# Minibinder substitutions at the CsoR interface

The target is the copper-sensing transcriptional repressor CsoR from Bacillota.

Target sequence: MASYKSEKINLLNRLSRIEGQVRGLQNMIEDEKYCVDVLTQIAAVKGALNKVGMKILEKHTHGCVKQAVANDQGEEIINELMEVINKFTK

Starting binder sequence: SLSLKEVVKILAIVALLLVEEVKDDKTYDKTIRILDRFAKRVMKKLKKKGGEDSEELKRAKRITTLGRIALKAKYNGNEETLEDAIRLIES

Predicted complex (target, then binder):
Amino acid sequence: MASYKSEKINLLNRLSRIEGQVRGLQNMIEDEKYCVDVLTQIAAVKGALNKVGMKILEKHTHGCVKQAVANDQGEEIINELMEVINKFTK
Amino acid sequence: SLSLKEVVKILAIVALLLVEEVKDDKTYDKTIRILDRFAKRVMKKLKKKGGEDSEELKRAKRITTLGRIALKAKYNGNEETLEDAIRLIES
């Protein structure tokens, strides 16, 4: 498994790239770029942010499974994981 | 937000992680129970959101069957079956 530091740095780098993409959107609007081009870039930002969310969920899942087997709390961990999945897929 | 394909990916990740946890009779029993219960919840969500005939539901069913095969293969020390099941879960 990735260390906490390694995963944190990866997530922050992804968010930094997304921040730059949002600044790019600001510039496109300032420059009055064609609306379809702006919407395309918005879709790209949404996709990038979803990937960050998925990586966080994958990391959480690793912890959940290890805990469920180690602590004999499988039903409660399954419920917690499903609750997170349900909230994030809404 | 997560797509239904991403929900199925989480099921695959859970199945593969459970395989790593099989070490003895106790952990084999636990991992089978966890897989079955989690898969049931995932399939219920996939049916509700994607319908009875969705590709995501079909894949979730396949992953669950392969996961049970992988858990048993790990428990029995059948390395060839284990490797095949893992490859198919990942595909």

All structures and binding effects described here are computed predictions, and none has been measured.

## The N-terminal loop and the two binding helices

The first variant is L2M+K30R. In the binder's N-terminal loop, L2 rests against target M54, L57, F88 and T89, while K30 in helix 2 touches target D72 and hydrogen-bonds to the V69 backbone. For this variant, the predicted affinity improves, and it becomes the working design. M2 trades L57 for I85 and keeps a backbone hydrogen bond to F88. R30 adds a salt bridge to D72 and a hydrogen bond to the A70 backbone. Arginine's broad guanidinium group plausibly suits this cluster of oxygens, although either substitution could account for the gain.

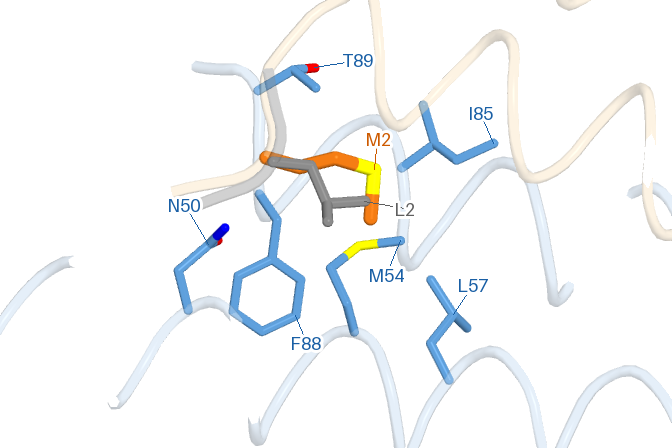
L2M near target M54, L57, I85, F88 and T89, with the old side chain gray, the new one orange and target residues blue. These views use one predicted model apiece and draw its polar contacts as dashes; some don't hold up in repeat predictions, and the text doesn't count them.

L17Y+L18Y+F38N alters two helix 1 leucines that meet target V65, and a helix 2 phenylalanine lying against target I78, L81, M82 and I85. Incorporating these substitutions is expected to reduce affinity sharply. The variant has no reliable modelled pose, so its contacts cannot be read. The tyrosines may crowd the interface, and asparagine is a poor chemical match for a hydrophobic patch.

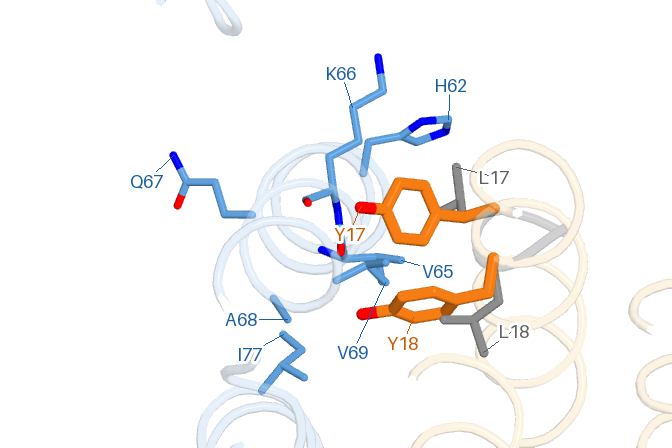
L17Y and L18Y, laid onto the earlier design's pose, near target H62, V65, K66 and V69.

I13P+K45R replaces I13, which touches target E58 from helix 1, and K45, which hydrogen-bonds to target N86 and T89 from helix 2. Against the working design, the variant is predicted to bind more weakly. R45 keeps both partners, but P13 makes no stable contact and binder K9 loses its salt bridge to E58. Proline lacks a backbone amide hydrogen and probably disturbs the helix.

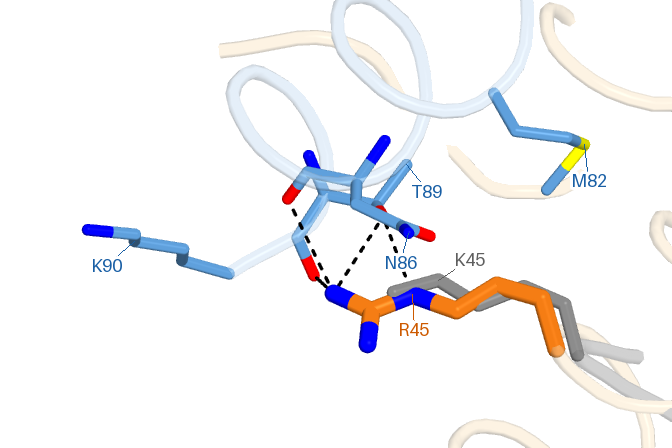
K45R beside target M82, N86, T89 and K90.

V14I+R30K enlarges a helix 1 residue touching target V65 and removes the arginine that engages target V69, A70 and D72. Compared with the working design, this pair produces looser predicted binding. I14 additionally reaches T61. K30 keeps the salt bridge but bonds to the backbone of N71 in place of A70. The result is consistent with a preference for arginine, though the extra bulk at position 14 may contribute.

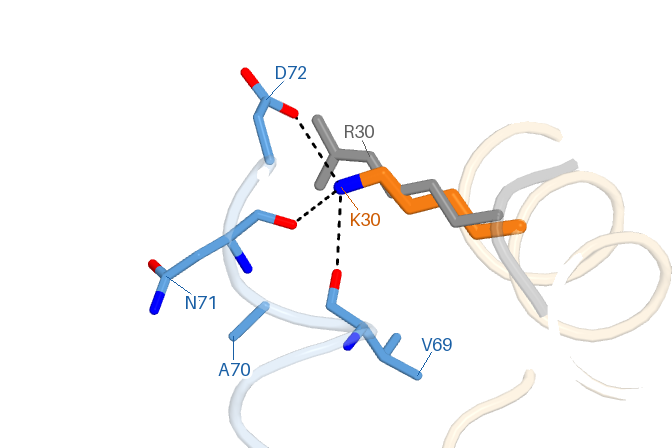
R30K beside target V69, A70, N71 and D72.

## The surface around target M54 and its neighboring helix

E6D+I13F+L17A changes three helix 1 residues. E6 hydrogen-bonds to target N50 and touches M54, I13 meets E58, and L17 lies against T61, H62 and V65. Once these substitutions are made, the modelled interaction is strengthened, and the variant becomes the working design. D6 keeps both contacts, F13 spans M54 and E58, and A17 gives up T61. Binder E20 gains a hydrogen bond to H62, while K9 exchanges its E58 salt bridge for contact with M54. The ring may cover methionine well and the alanine may ease crowding, but their effects are not separated.

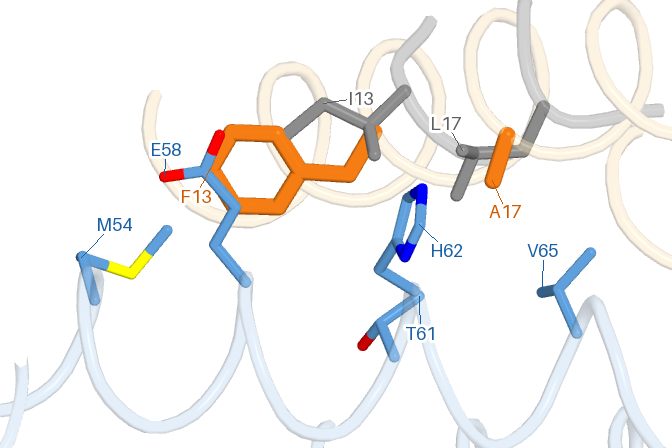
I13F and L17A facing target M54, E58, T61, H62 and V65.

F13M+R41M+K49A removes that ring and two positive charges from helix 2. R41 hydrogen-bonds to target N79 and leans on M82, and K49 bonds to the target's K90 backbone. With this combination, the binder is predicted to bind worse. M13 retains only E58, M41 retains only M82, and A49 has no persistent partner. Both the reduced coverage of M54 and the missing hydrogen bonds are plausible costs.

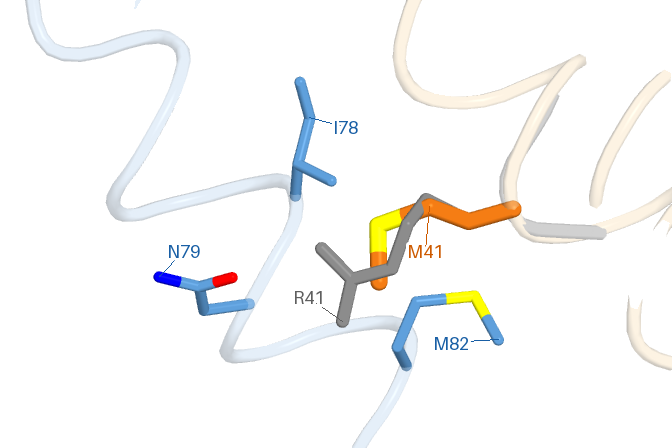
R41M near target I78, N79 and M82.

V7W+F13L+R41E changes the same ring and arginine, together with V7, a helix 1 residue against target I85. For this variant, the computed affinity declines steeply. W7 reaches M82 and N86 as well as I85, but binder M2 loses its backbone bond to F88, suggesting that the large indole displaces the loop. L13 misses M54, and E41 no longer bonds to N79.

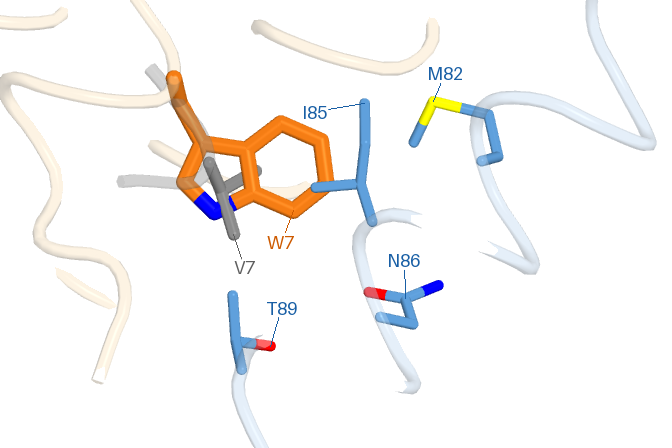
V7W against target M82, I85, N86 and T89.

L18F+T31L enlarges L18, which touches target V65, and T31, a helix 2 residue touching target V69. Incorporating the pair is predicted to lower affinity greatly. Both new residues keep their partners, but binder V14 loses V65, T27 loses V69 and M2 loses I85. The larger side chains may hold the helices apart, so that added hydrophobic surface comes at the expense of neighboring contacts.

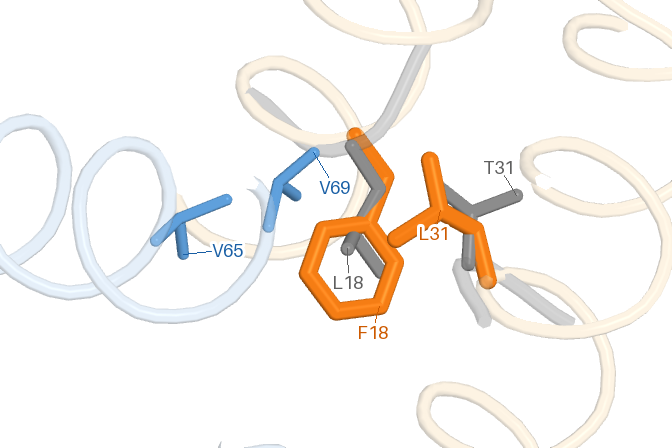
L18F and T31L beside target V65 and V69.

## The face containing target I85

I10T+E52D changes I10, which sits against target L57 and I85 from helix 1, and E52, a loop residue with no stable target contact. The variant and the working design are predicted to bind about equally, so the working design is retained. T10 keeps both partners, probably because threonine preserves a branched shape and a methyl group. D52 stays out of the interface, and the loss of binder R37's salt bridge to E75 carries no evident net cost.

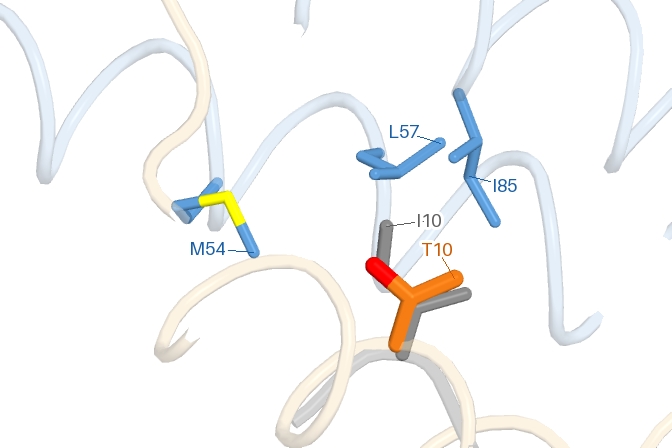
I10T near target M54, L57 and I85.

D6Q+A17L+F38Y alters the aspartate bonded to target N50, the alanine facing H62 and V65, and the ring on the I78–I85 patch. Relative to the working design, these substitutions produce weaker predicted binding. Q6 loses the N50 bond. L17 regains T61, while binder F13 moves from M54 toward T61. Y38 keeps the same partners but brings a hydroxyl into nonpolar surroundings. Any of these changes could be responsible.

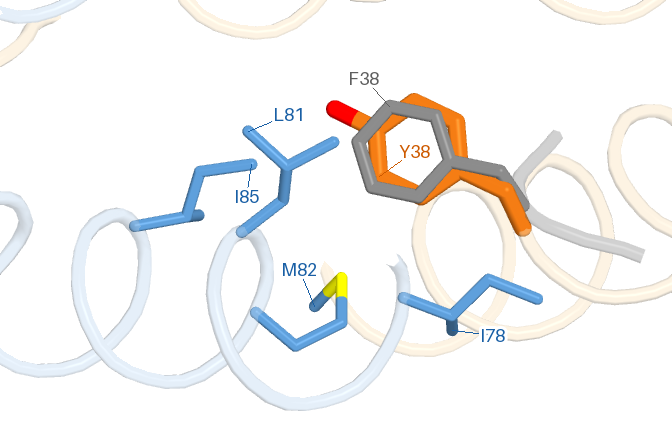
F38Y against target I78, L81, M82 and I85.

R30Y+F38E replaces both the arginine at target V69, A70 and D72 and the phenylalanine on the hydrophobic patch. Once the pair is introduced, the predicted interaction is severely undermined. The binder shifts on the target: Y30 touches V69 and E75 without the former polar bonds, and E38 retains only I78. Binder M2 and V7 also lose I85. Placing a carboxylate against nonpolar side chains is probably costly, as may be the loss of the salt bridge.

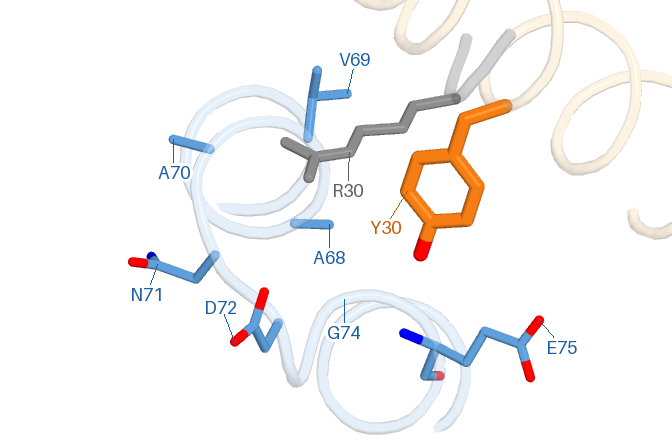
R30Y near target V69, A70, D72 and E75.

## The edges of the interface

S1A+D6N+R33A changes the aspartate bonded to target N50 and two marginal residues: terminal S1 grazes target N50 and F88, and R33 in helix 2 grazes D72. The resulting binder is expected to bind less well. A1 remains marginal and A33 has no steady contact. N6 still touches M54 but, like glutamine, loses the N50 bond. Both glutamate and aspartate can make that bond, which suggests that a carboxylate is the better acceptor here.

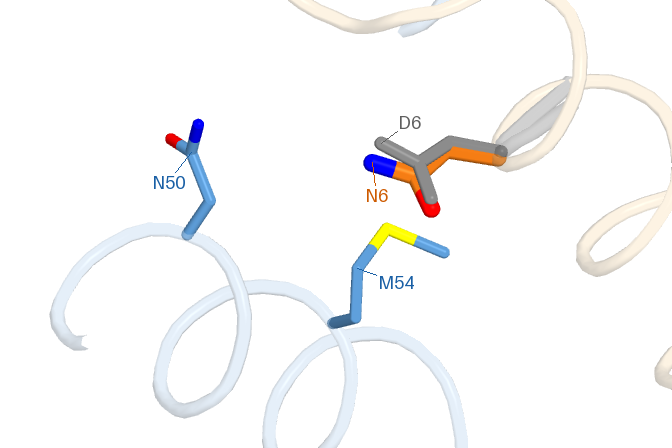
D6N beside target N50 and M54.

E21D+I34M+K49A alters E21, at target K66 and V69 on helix 1, I34, at target G74 and I78 on helix 2, and the lysine bonded to the K90 backbone. For this variant, the predicted affinity holds roughly steady, and the working design stands. D21 keeps both partners, and M34 trades I78 for A68 and V69. A49 again loses its bond, which therefore appears dispensable and is a less likely cause of the decline with F13M+R41M+K49A.

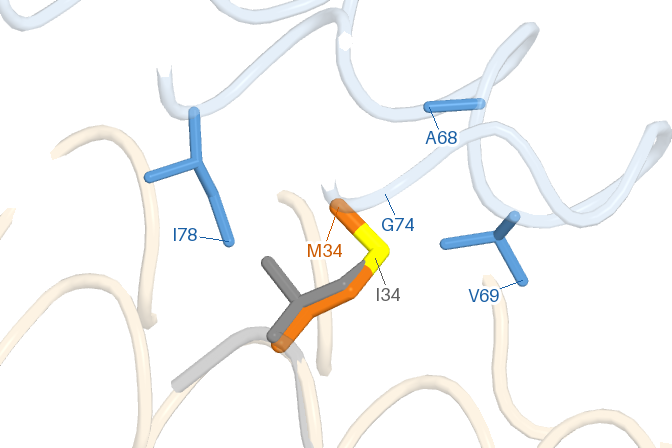
I34M near target A68, V69, G74 and I78.

V7I+D25K extends the valine against target I85 and reverses the charge of a helix 2 residue with no lasting target contact. Incorporating them is not expected to alter affinity appreciably, and neither is carried forward. I7 adds contact with T89, while K25 stays clear of the target. Position 7 apparently has room for an extra methyl group, though perhaps not for tryptophan.

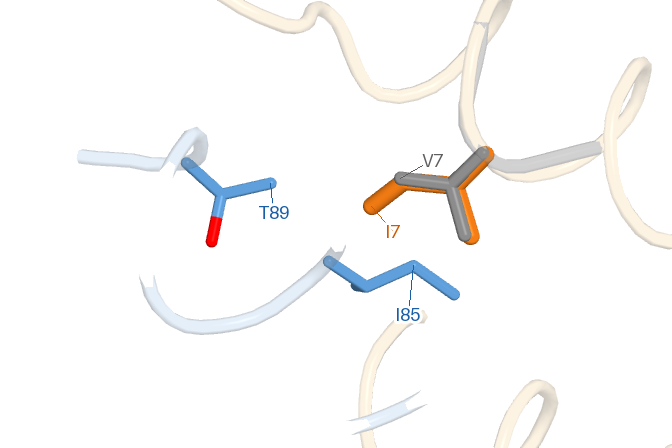
V7I beside target I85 and T89.

## Contacts from target E58 to the D72 loop and the C-terminus

A17L+E20D+R30Y changes the alanine facing target H62 and V65, the helix 1 glutamate bonded to H62, and the arginine paired with D72. Against the working design, the variant is predicted to bind far more weakly. D20 loses H62, probably because it is too short. L17 touches T61, and binder F13 again leaves M54. Y30 hydrogen-bonds to D72 and the D72–G74 backbone, but these neutral bonds may not replace a salt bridge.

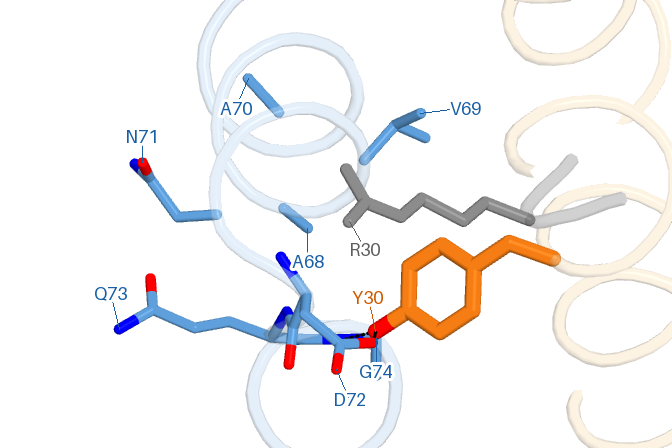
R30Y beside target V69, D72, Q73 and G74.

F13R+K45E replaces the ring over target M54 and E58 and the lysine that touches I85 and bonds to N86 and T89. Compared with the working design, the pair gives looser predicted binding. R13 only brushes E58, despite their opposite charges, and E45 only brushes M82 and N86. The likely costs are the lost aromatic packing and a carboxylate that cannot donate hydrogen bonds as lysine does.

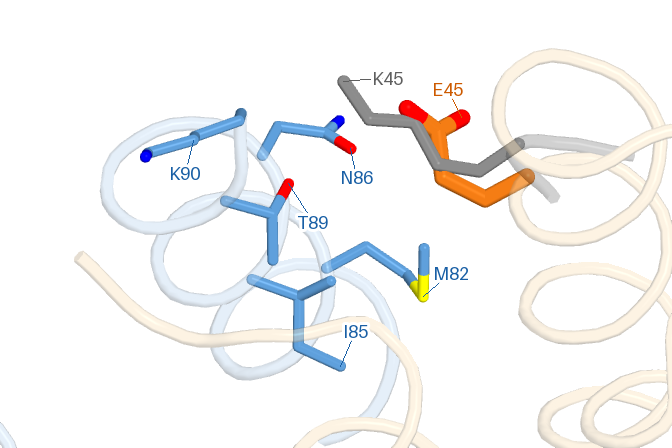
K45E near target M82, I85, N86, T89 and K90.

F13Y+E20Q+E21Q adds a hydroxyl to the same ring and neutralizes the glutamates at target H62 and at K66 and V69. Once these substitutions are made, the modelled interaction is essentially preserved, and the working design is unchanged. Y13 still spans M54 and E58, Q20 bonds to H62, and Q21 keeps its partners. The results suggest that an aromatic ring suits position 13 and that reach matters more than charge at position 20.

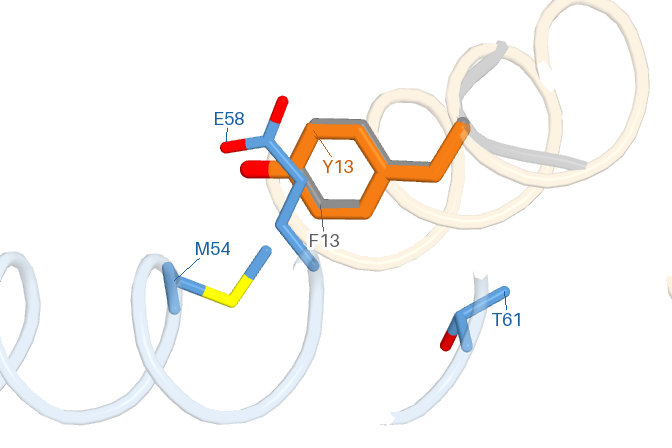
F13Y near target M54, E58 and T61.

## The binder's outer positions and the region around target V69

D24N+L71I changes a loop aspartate and a helix 3 leucine, neither in steady contact with the target. With this pair, the binder is predicted to bind about as well as before, and the working design is kept. The new residues also stay away from the target, as expected for conservative substitutions outside the interface.

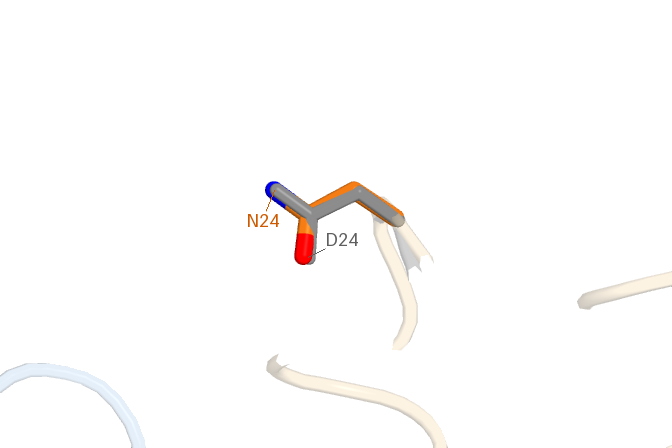
D24N, with no target residue close enough to be drawn.

A17T+T31W+V42N alters the alanine at target H62 and V65, the threonine at V69, and a helix 2 valine that grazes M82 and I85. For this variant, the predicted affinity declines. T17 keeps its partners, N42 stays marginal, and W31 spreads over A68, V69 and G74. However, binder T27 loses V69, as it does with L18F+T31L, and F13 loses M54. Added bulk at positions 17 and 31 may unsettle the surrounding packing.

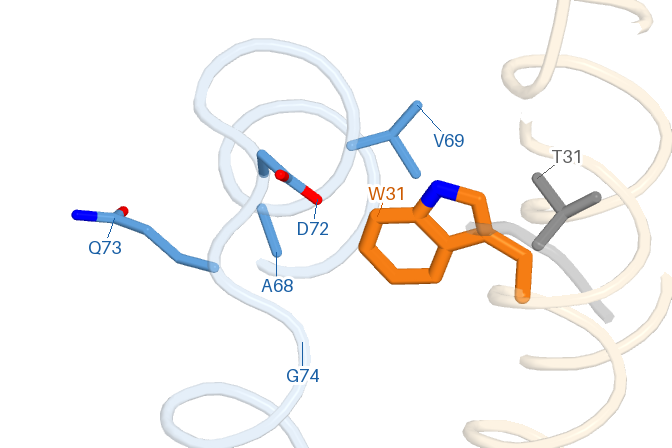
T31W near target A68, V69, D72 and G74.

## The interface as a whole

The best design carries L2M+E6D+I13F+L17A+K30R. It has a confidently modelled interface and is predicted to bind far better than the starting binder.

Final binder sequence: SMSLKDVVKILAFVALALVEEVKDDKTYDRTIRILDRFAKRVMKKLKKKGGEDSEELKRAKRITTLGRIALKAKYNGNEETLEDAIRLIES

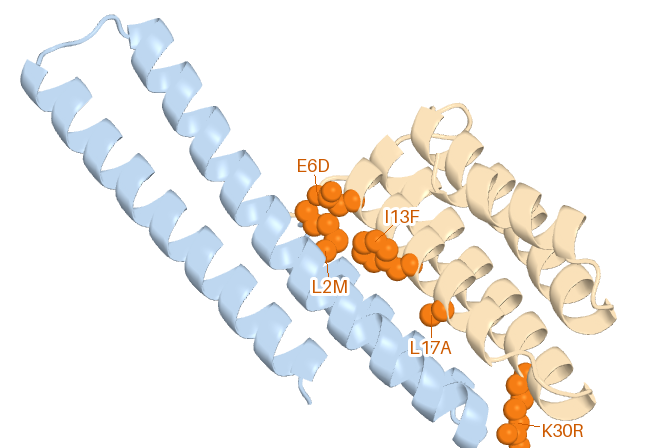
The final complex, with the target pale blue, the binder pale orange and side chains that differ from the start shown as orange spheres.

The predictions favor a binder with two helices fitted closely to the target's nonpolar surface, although every preference is inferred from combined substitutions. Binder F38 covers target I78, L81, M82 and I85, supported around I85 by M2 and modest branched residues at positions 7 and 10. Position 13 favors phenylalanine or tyrosine over target M54 and E58. Near target V65 and V69, the favored arrangement is alanine at 17, valine at 14, leucine at 18 and threonine at 31.

Around this core, the predictions favor an acid at binder position 6 for target N50, glutamate or glutamine at 20 for H62, arginine at 30 for D72 and the nearby backbone, arginine at 41 for N79, and lysine at 45 for N86 and T89. Binder positions 21, 34 and 49 appear more tolerant.

They disfavor proline within helix 1, polar replacements for F38, tyrosine at 30, acids at 41 or 45, and large rings at 7, 17, 18 or 31. A bigger side chain can reach more of CsoR while displacing its neighbors, so added contacts alone do not imply tighter predicted binding.